Scientist: The target is the terminase small subunit from Nitrosomonadales.

Target sequence: MNTETRSKFATRIGKDKSYVTRLDQAGRLVLVGEGRSALVDVEASLKRIEETTGGRDDVAARHAAAKGQQSPKPDETRVSAQTRKEMAQADVAEMERDVMRGKLIDREQVEAALADVVAFARQGVENLPHRVAAQLVGKDFEQVVAILREAISDSMAETHKEASKRLAELVKVEA

Starting binder: MSKILELLEEFKRKYSKFLDDILEFAKTGGGTIEEYLEKFEERYPLMEEFIEAVEEELERERERERQ

This is the structural model for those sequences.
């Protein structure tokens, strides 16, 4: 059958290369060969993608219902549906508990932590002239730009790191 | 050089407003920790705007020196 590179396959299906990479990671591509030189088997991959696009479980469910031929005893059907409902409700309750744990972090505590991060960030920005003044002496145009870019980028990275740390600490204290 | 310091002061004001906007978002009942971290990522356009202004000013200074 026809084989082609991942890049050409992406063009064929009207997607970008990262979409094809996701298909490969999900095991939804059929590859011919091994390693980085592996090629995409076009027909097999299209069939696998179509078969795995949410429809396989649906097809199996329809076939099971058809195999039952509308003859499942009401008690068996009701018990099976109730069991699935109870499992889904338990899953939802676990997710709600996790969300509530995040939401139960006091809004005032989040605001206070962010205010501290903002104060930290302001201090870093106010210090920029001191951080760069000696470095700029005797520098040419391109060096000045590079020094300023690096100093600001470093200050912003420090702020992001502090924000991550302070927000993570709130979750740990709550838990 | 004086103009570059003025540009740095303008950057400081814009960054301070950006930080205030994040704090205002927190006051409205906020989002997830991931949402706050994503908002901090929006700082980079501010940096690029400042760097572009510095490059323009330095180029103007070079032109004046050649005249």
């Amino acid at each position: 059958m026809n084989t082609e590179t991942r890049s050409k396959f992406a063009t064929r299906i009207g997607k970008d290369k990262s979409y094809v990479t996701r298909l490969d990671q999900a095991g939804r591509l059929v590859l011919v060969g091994e390693g980085r030189s592996a090629l995409v088997d076009v027909e097999a991959s299209l069939k696998r993608i179509e078969e795995t696009t949410g429809g396989r479980d649906d097809v199996a469910a329809r076939h099971a219902a058809a195999k039952g031929q509308q003859s499942p005893k009401p008690d068996e059907t009701r018990v099976s549906a109730q069991t699935r409902k109870e499992m889904a409700q338990a899953d939802v309750a676990e997710m709600e508990r996790d969300v509530m744990r995040g939401k139960l972090i006091d809004r005032e505590q989040v605001e206070a932590a962010l205010a501290d991060v903002v104060a930290f960030a302001r201090q870093g920005v106010e210090n920029l002239p001191h951080r760069v003044a000696a470095q700029l002496v005797g520098k040419d145009f391109e060096q000045v730009v590079a020094i300023l870019r690096e100093a600001i980028s470093d200050s912003m990275a420090e702020t992001h790191k502090e924000a991550s740390k302070r927000l993570a600490e709130l979750v740990k204290v709550e838990a | 050089m004086s103009k570059i310091l003025e540009l740095l002061e303008e950057f400081k004001r814009k960054y301070s407003k950006f930080l205030d906007d994040i704090l205002e978002f927190a006051k409205t009942g906020g989002g997830t920790i991931e949402e706050y971290l994503e908002k901090f990522e929006e700082r980079y356009p501010l940096m690029e705007e400042f760097i572009e202004a510095v490059e323009e000013e330095l180029e103007r200074e070079r032109e004046r020196e050649r005249q």

All structures and binding effects here are computed predictions, not measurements.

The first design carries D20S and E55I. The binder's D20 forms a salt bridge with the target's R122, and its E55 rests against the target's V145. Would it bind better or worse than the start?

Colleague: Worse, the prediction suggests, and no reliable pose emerges. Losing the salt bridge may contribute, but the mutations can't be separated. The start remains the incumbent.

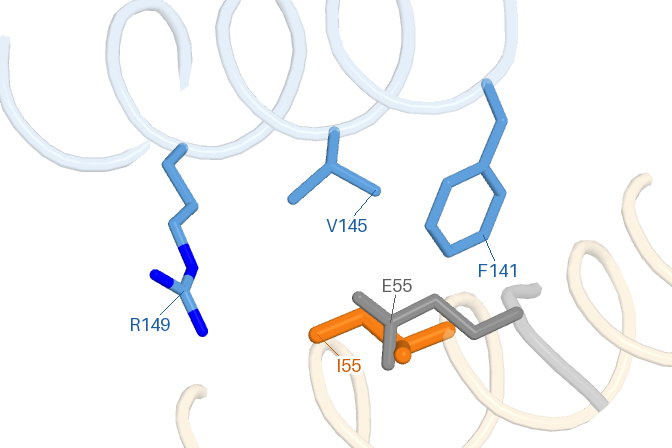
E55I near the target's F141, V145 and R149, with old side chains gray, new ones orange and target residues blue. Each close-up shows one of several predicted models, with close polar atoms joined by dashes; the text goes by what most predictions agree on, which may be fewer bonds.

Scientist: Is E55K alone, at that same contact with V145, an upgrade for binding?

Colleague: Yes, a predicted upgrade, and the new incumbent. Lysine still lies against V145, but brings its positive charge near the target's R149, and the binder's L37 loses the target's S164. These contacts don't explain the gain.

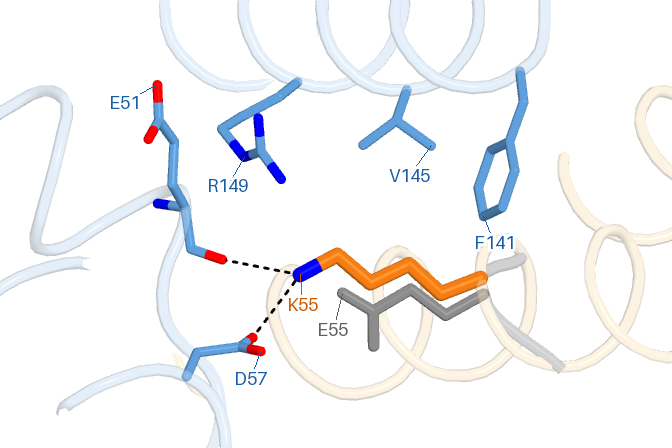
E55K near the target's F141, V145 and R149, with the old binder overlaid on the new pose.

Scientist: In helix 1, L5 grazes the target's L136 and K27 leans on its E111. Would you expect L5F with K27R to loosen the hold?

Colleague: No, the modelled hold tightens, so both stay. F5 spreads across the target's P129, A133 and L136, R27 adds a salt bridge to E111, and the binder's L8 reaches the target's L128. Either the broader nonpolar cover or the charge pairing could be responsible.

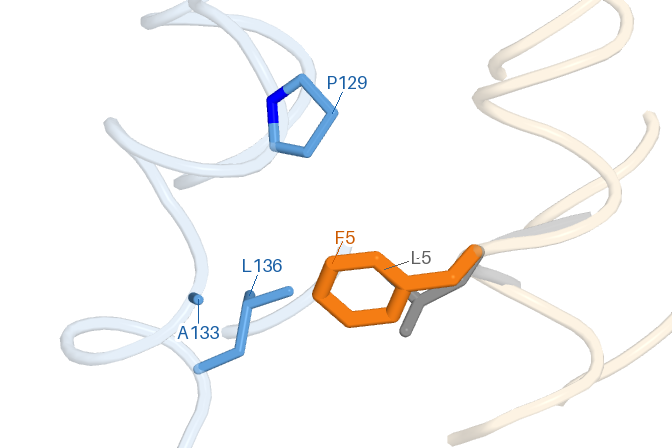
L5F beside the target's P129, A133 and L136.

Scientist: Next come G29D, E41D and L58I. On the target, G29 brushes R107, E41 hydrogen-bonds to H160, and L58 sits against F141 and V144. Do they make the binder less effective?

Colleague: Yes, less effective in the prediction, so the incumbent stays. D41 and I58 keep those partners, and D29 gains a backbone hydrogen bond to R107. However, the binder's L37 and Y44 lose the target's A163 and M156, respectively. Looser packing along helix 2 may be the cost, though no single mutation can be blamed.

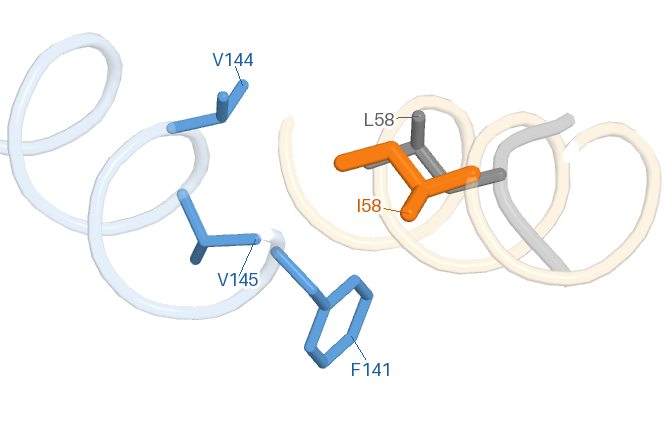
L58I beside the target's F141, V144 and V145.

Scientist: F25 has no lasting target contact, while R43 lies against the target's M156 and H160 and hydrogen-bonds to the M156 backbone. Might F25Y with R43M make a weaker binder?

Colleague: Not weaker; it is predicted to be stronger, and becomes the incumbent. Y25 still has no steady partner. M43 gives up the hydrogen bond and settles against M156 and T159. A flexible nonpolar chain plausibly suits that patch, but its effect isn't isolated.

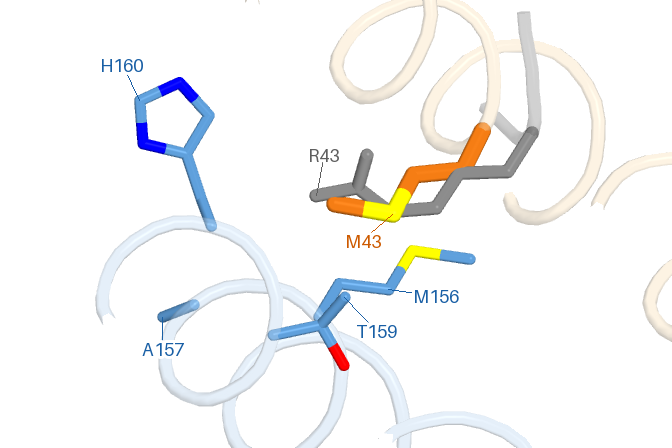
R43M among the target's M156, A157, T159 and H160.

Scientist: Would binding be better or worse after G29Y, P45D and M47L? G29 skims the target's R107, P45 has no regular partner, and M47 nestles against the target's I152, S153 and M156.

Colleague: Better, as computed, and all three carry forward. L47 keeps the same partners, Y29 and D45 only graze the target's R107 and R36, and the binder's I33 picks up the target's I105. Replacing proline might steady helix 2, or leucine might fit more snugly.

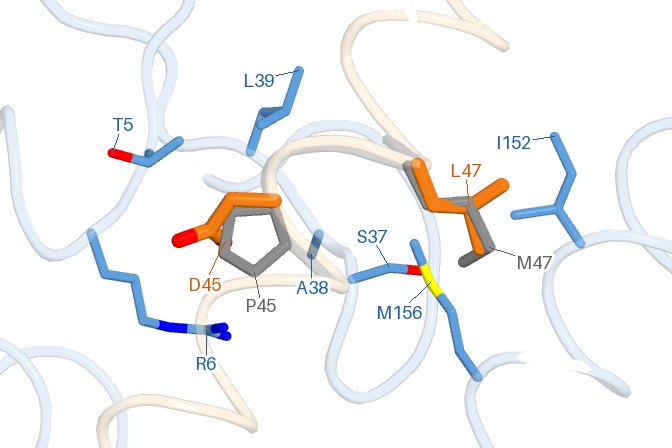
M47L and P45D with target residues including S37, I152 and M156, the old binder overlaid on the new pose.

Scientist: R27 has its salt bridge to the target's E111, and Y29 just reaches R107. Is R27Y with Y29D an upgrade on the incumbent?

Colleague: No, it's predicted to be a sideways move, and isn't kept. Y27 rests on E111 without a salt bridge, D29 has no stable contact, and the binder's E59 meets the target's F141. The bridge seems dispensable, unless other changes compensate.

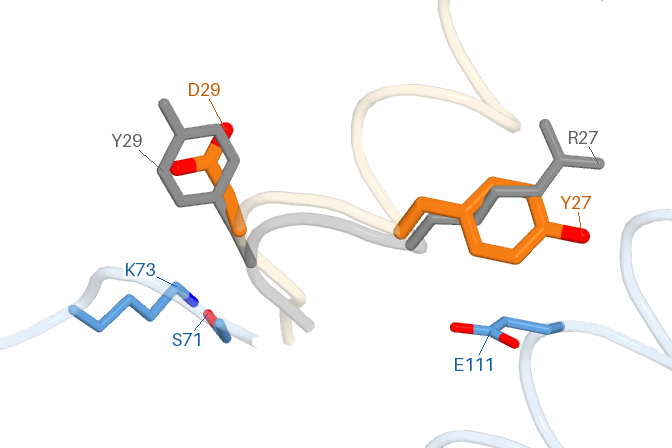
R27Y and Y29D with the target's S71, K73 and E111, the old binder overlaid on the new pose.

Scientist: Would you expect E49S with L58I to loosen the hold? E49 makes no consistent contact, and L58 lies on the target's F141.

Colleague: No, the modelled hold is about the same, and the incumbent stands. S49 has no steady partner either, and I58 keeps F141. Either branched nonpolar chain appears to serve there, so L58I probably wasn't the main problem in its earlier combination.

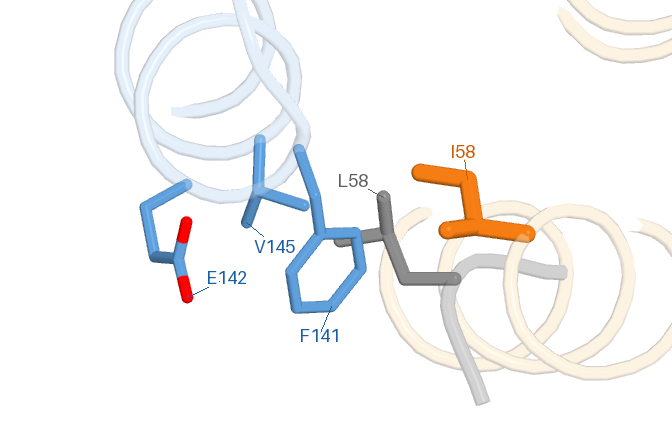
L58I near the target's F141, E142 and V145.

Scientist: A26 lightly touches the target's R107, V110, E111 and L114, while L47 sits against I152, S153 and M156. Do A26M and L47F render the binder less effective?

Colleague: Yes, far less effective by prediction, so both are dropped. M26 presses on R107, V110 and L114, and F47 trades S153 for R149. Meanwhile the binder's I33 and Y36 lose the target's I105 and V110, respectively. Extra bulk at either site may push neighbouring side chains off the target.

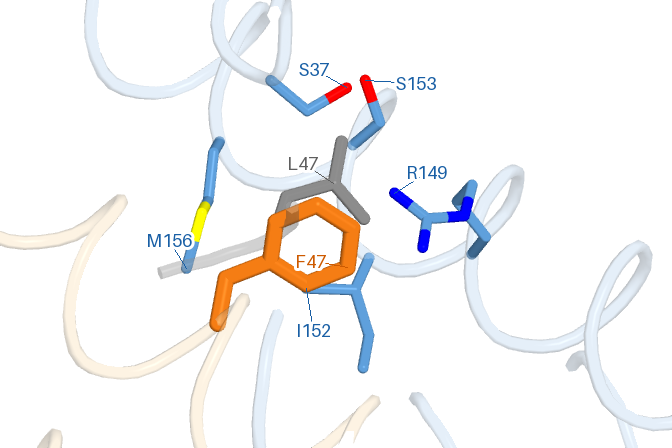
L47F near the target's R149, I152, S153 and M156.

Scientist: Consider F40V, E48W and I51F. On the target, F40 spans L114, V117, T159 and A163, E48 forms a salt bridge with R149, and I51 meets L148 and R149. Is this a weaker binder?

Colleague: Yes, it's predicted to be much weaker, with no dependable pose, and is discarded. Valine could leave a hollow where the ring bridged target helices, while the new aromatics remove a charge pair and may crowd R149. Any of these could matter.

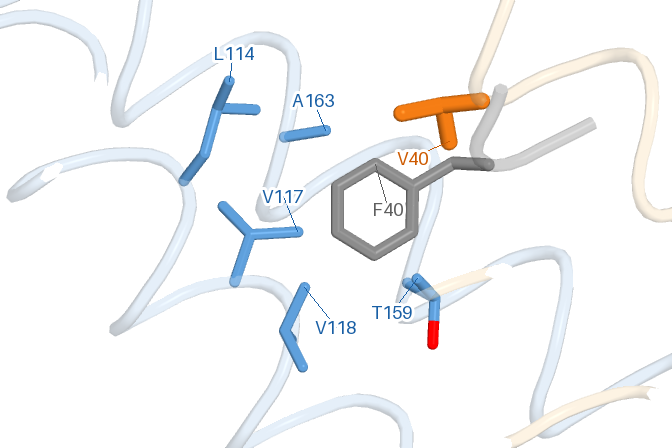
F40V among the target's L114, V117, V118, T159 and A163.

Scientist: E41 lies against the target's H160 and hydrogen-bonds to it, while E42 has no steady partner. Better or worse after E41D and E42K?

Colleague: Better in the prediction, making this the incumbent. The shorter D41 keeps the hydrogen bond, and K42 makes no lasting contact, so the contacts don't account for the gain. E41D also appeared in a design that fared worse, so its effect may depend on the accompanying mutations.

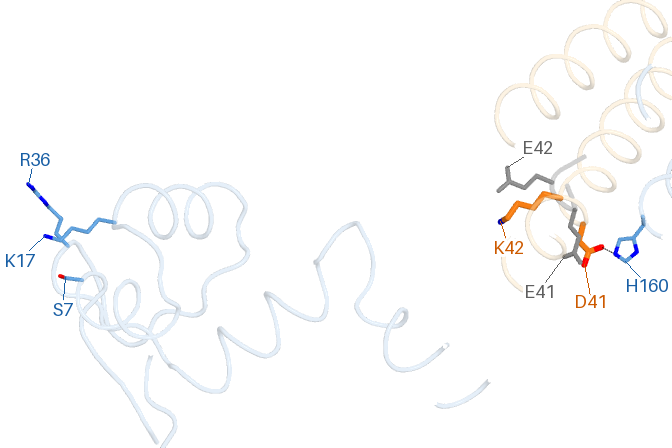
E41D and E42K with the target's S7, K17, R36 and H160.

Scientist: Is A26L with F50S an upgrade? A26 brushes the target's L114, and F50 covers its L148 and I152.

Colleague: No, it's a large predicted downgrade without a trustworthy pose, so the incumbent stays. Serine cannot cover that nonpolar patch as a ring does, and leucine may be too big at position 26. Both enlargements there accompany steep losses, though neither comes alone.

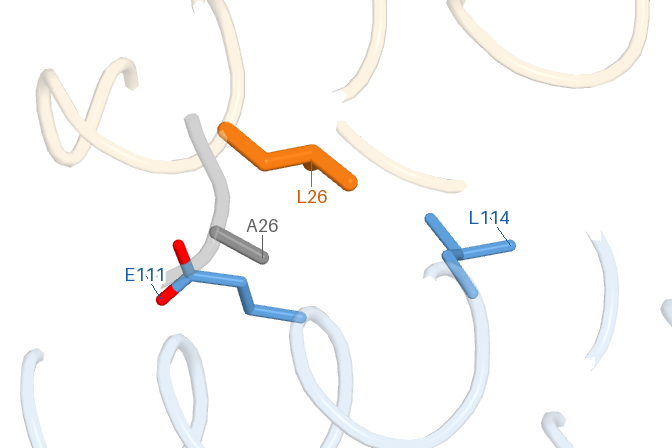
A26L beside the target's E111 and L114.

Scientist: D20 pairs with the target's R122, and M43 now rests on M156 and H160. Would D20E with M43Q loosen the hold?

Colleague: No, the computed hold hardly changes, and neither is adopted. E20 preserves the salt bridge, and Q43 lies against M156 while hydrogen-bonding to its backbone. The binder's K12 and Y15 lose the target's P129 and A121, respectively. Position 20 seems to accept either acid, and position 43 needn't be strictly nonpolar.

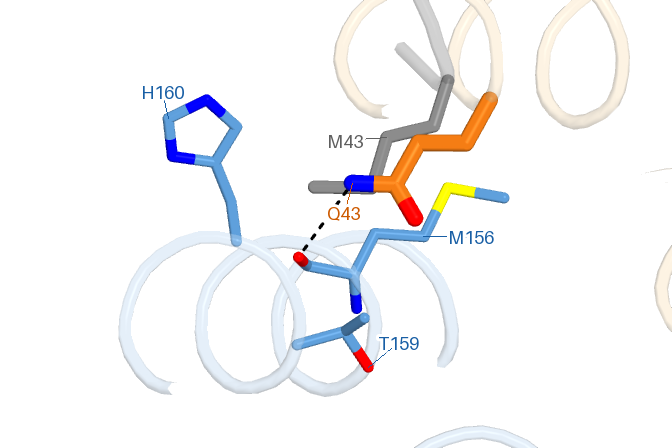
M43Q near the target's M156, T159 and H160.

Scientist: E61 only just reaches the target's F141. Does E61Y make the binder less effective?

Colleague: No, it should be about equally effective, as modelled, so the incumbent remains. Y61 settles against F141, and the binder's I51 gains the target's V145. Added contact at this edge apparently buys little.

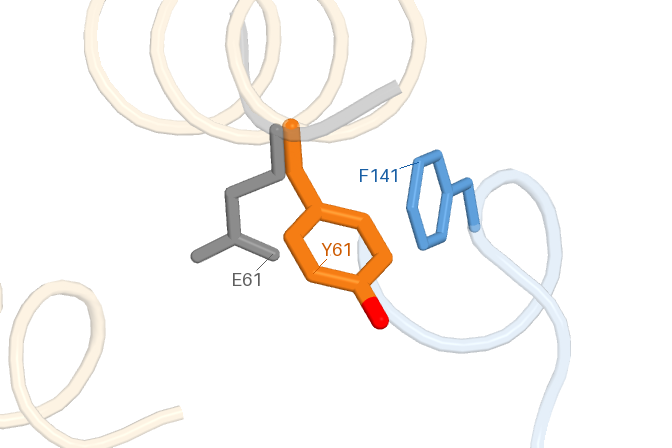
E61Y beside the target's F141, with the old binder overlaid on the new pose.

Scientist: I33 sits against the target's L167. I wonder whether I33E makes a weaker binder.

Colleague: Not weaker, just roughly equivalent in the prediction, and it isn't kept. E33 touches L167 and A168, and the binder's G31 forms a backbone-to-backbone hydrogen bond with the target's I105. Glutamate's carbon stem may supply enough contact while its charge stays in water.

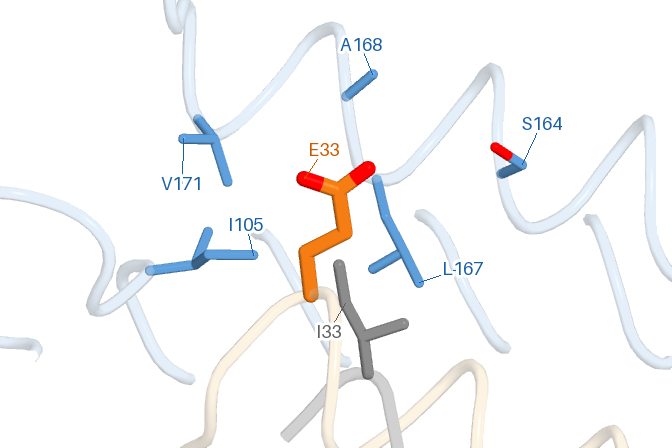
I33E among the target's I105, S164, L167, A168 and V171.

Scientist: Y15 lies across the target's A121, V125 and M156, and F50 across L148 and I152. Would binding be better or worse after Y15L and F50D?

Colleague: Far worse, the prediction says, with no reliable pose, so the incumbent stands. Leucine has less reach than tyrosine, and aspartate would put a charge against nonpolar residues. Both polar replacements of F50 accompany large losses, although each comes with another mutation.

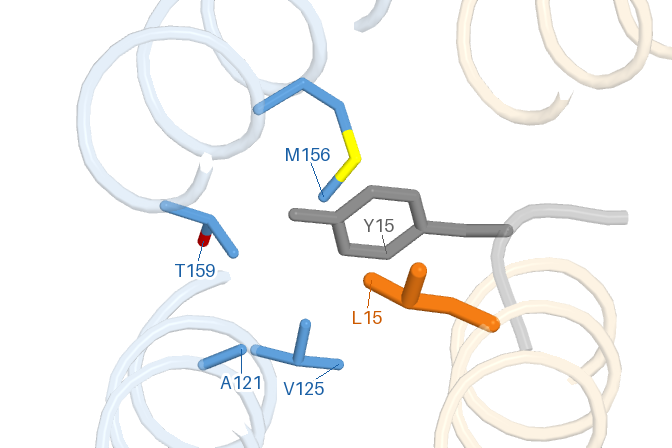
Y15L near the target's A121, V125, M156 and T159.

Scientist: Which design is best overall?

Colleague: The one carrying L5F, F25Y, K27R, G29Y, E41D, E42K, R43M, P45D, M47L and E55K. It is predicted to bind far better than the start, with a confidently modelled interface.

Final binder: MSKIFELLEEFKRKYSKFLDDILEYARTYGGTIEEYLEKFDKMYDLLEEFIEAVKEELERERERERQ

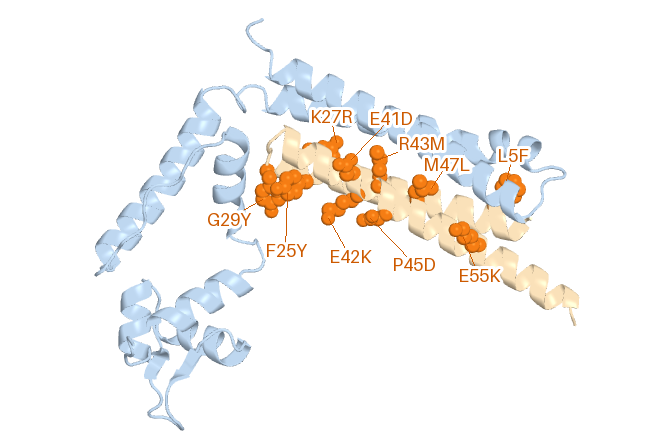
The final complex, with the target pale blue, the binder pale orange and side chains that differ from the start as orange spheres.

Scientist: What does this target want from a binder?

Colleague: The predictions favor two helices covering its long nonpolar surface. Binder aromatics carry much of that cover: F5 on the target's P129 and A133, F11 on I152 and M156, Y15 on V125 and M156, F40 between V117 and A163, and F50 on L148 and I152. The binder's L19, L23, L47, I51 and L58 fill in with aliphatic chains.

Around these, the favored design pairs binder acids D20, E48 and D41 with the target's R122, R149 and H160, respectively. Lysine is preferred to glutamate at binder position 55, for unclear reasons, while positions 27, 33, 43 and 61 look tolerant.

The predictions argue against shrinking the rings at 15, 40 and 50, making 50 polar, adding bulk at 26, 47, 48 or 51, and removing the acid at 20. Those warnings all come from combined mutations, so each is an inference.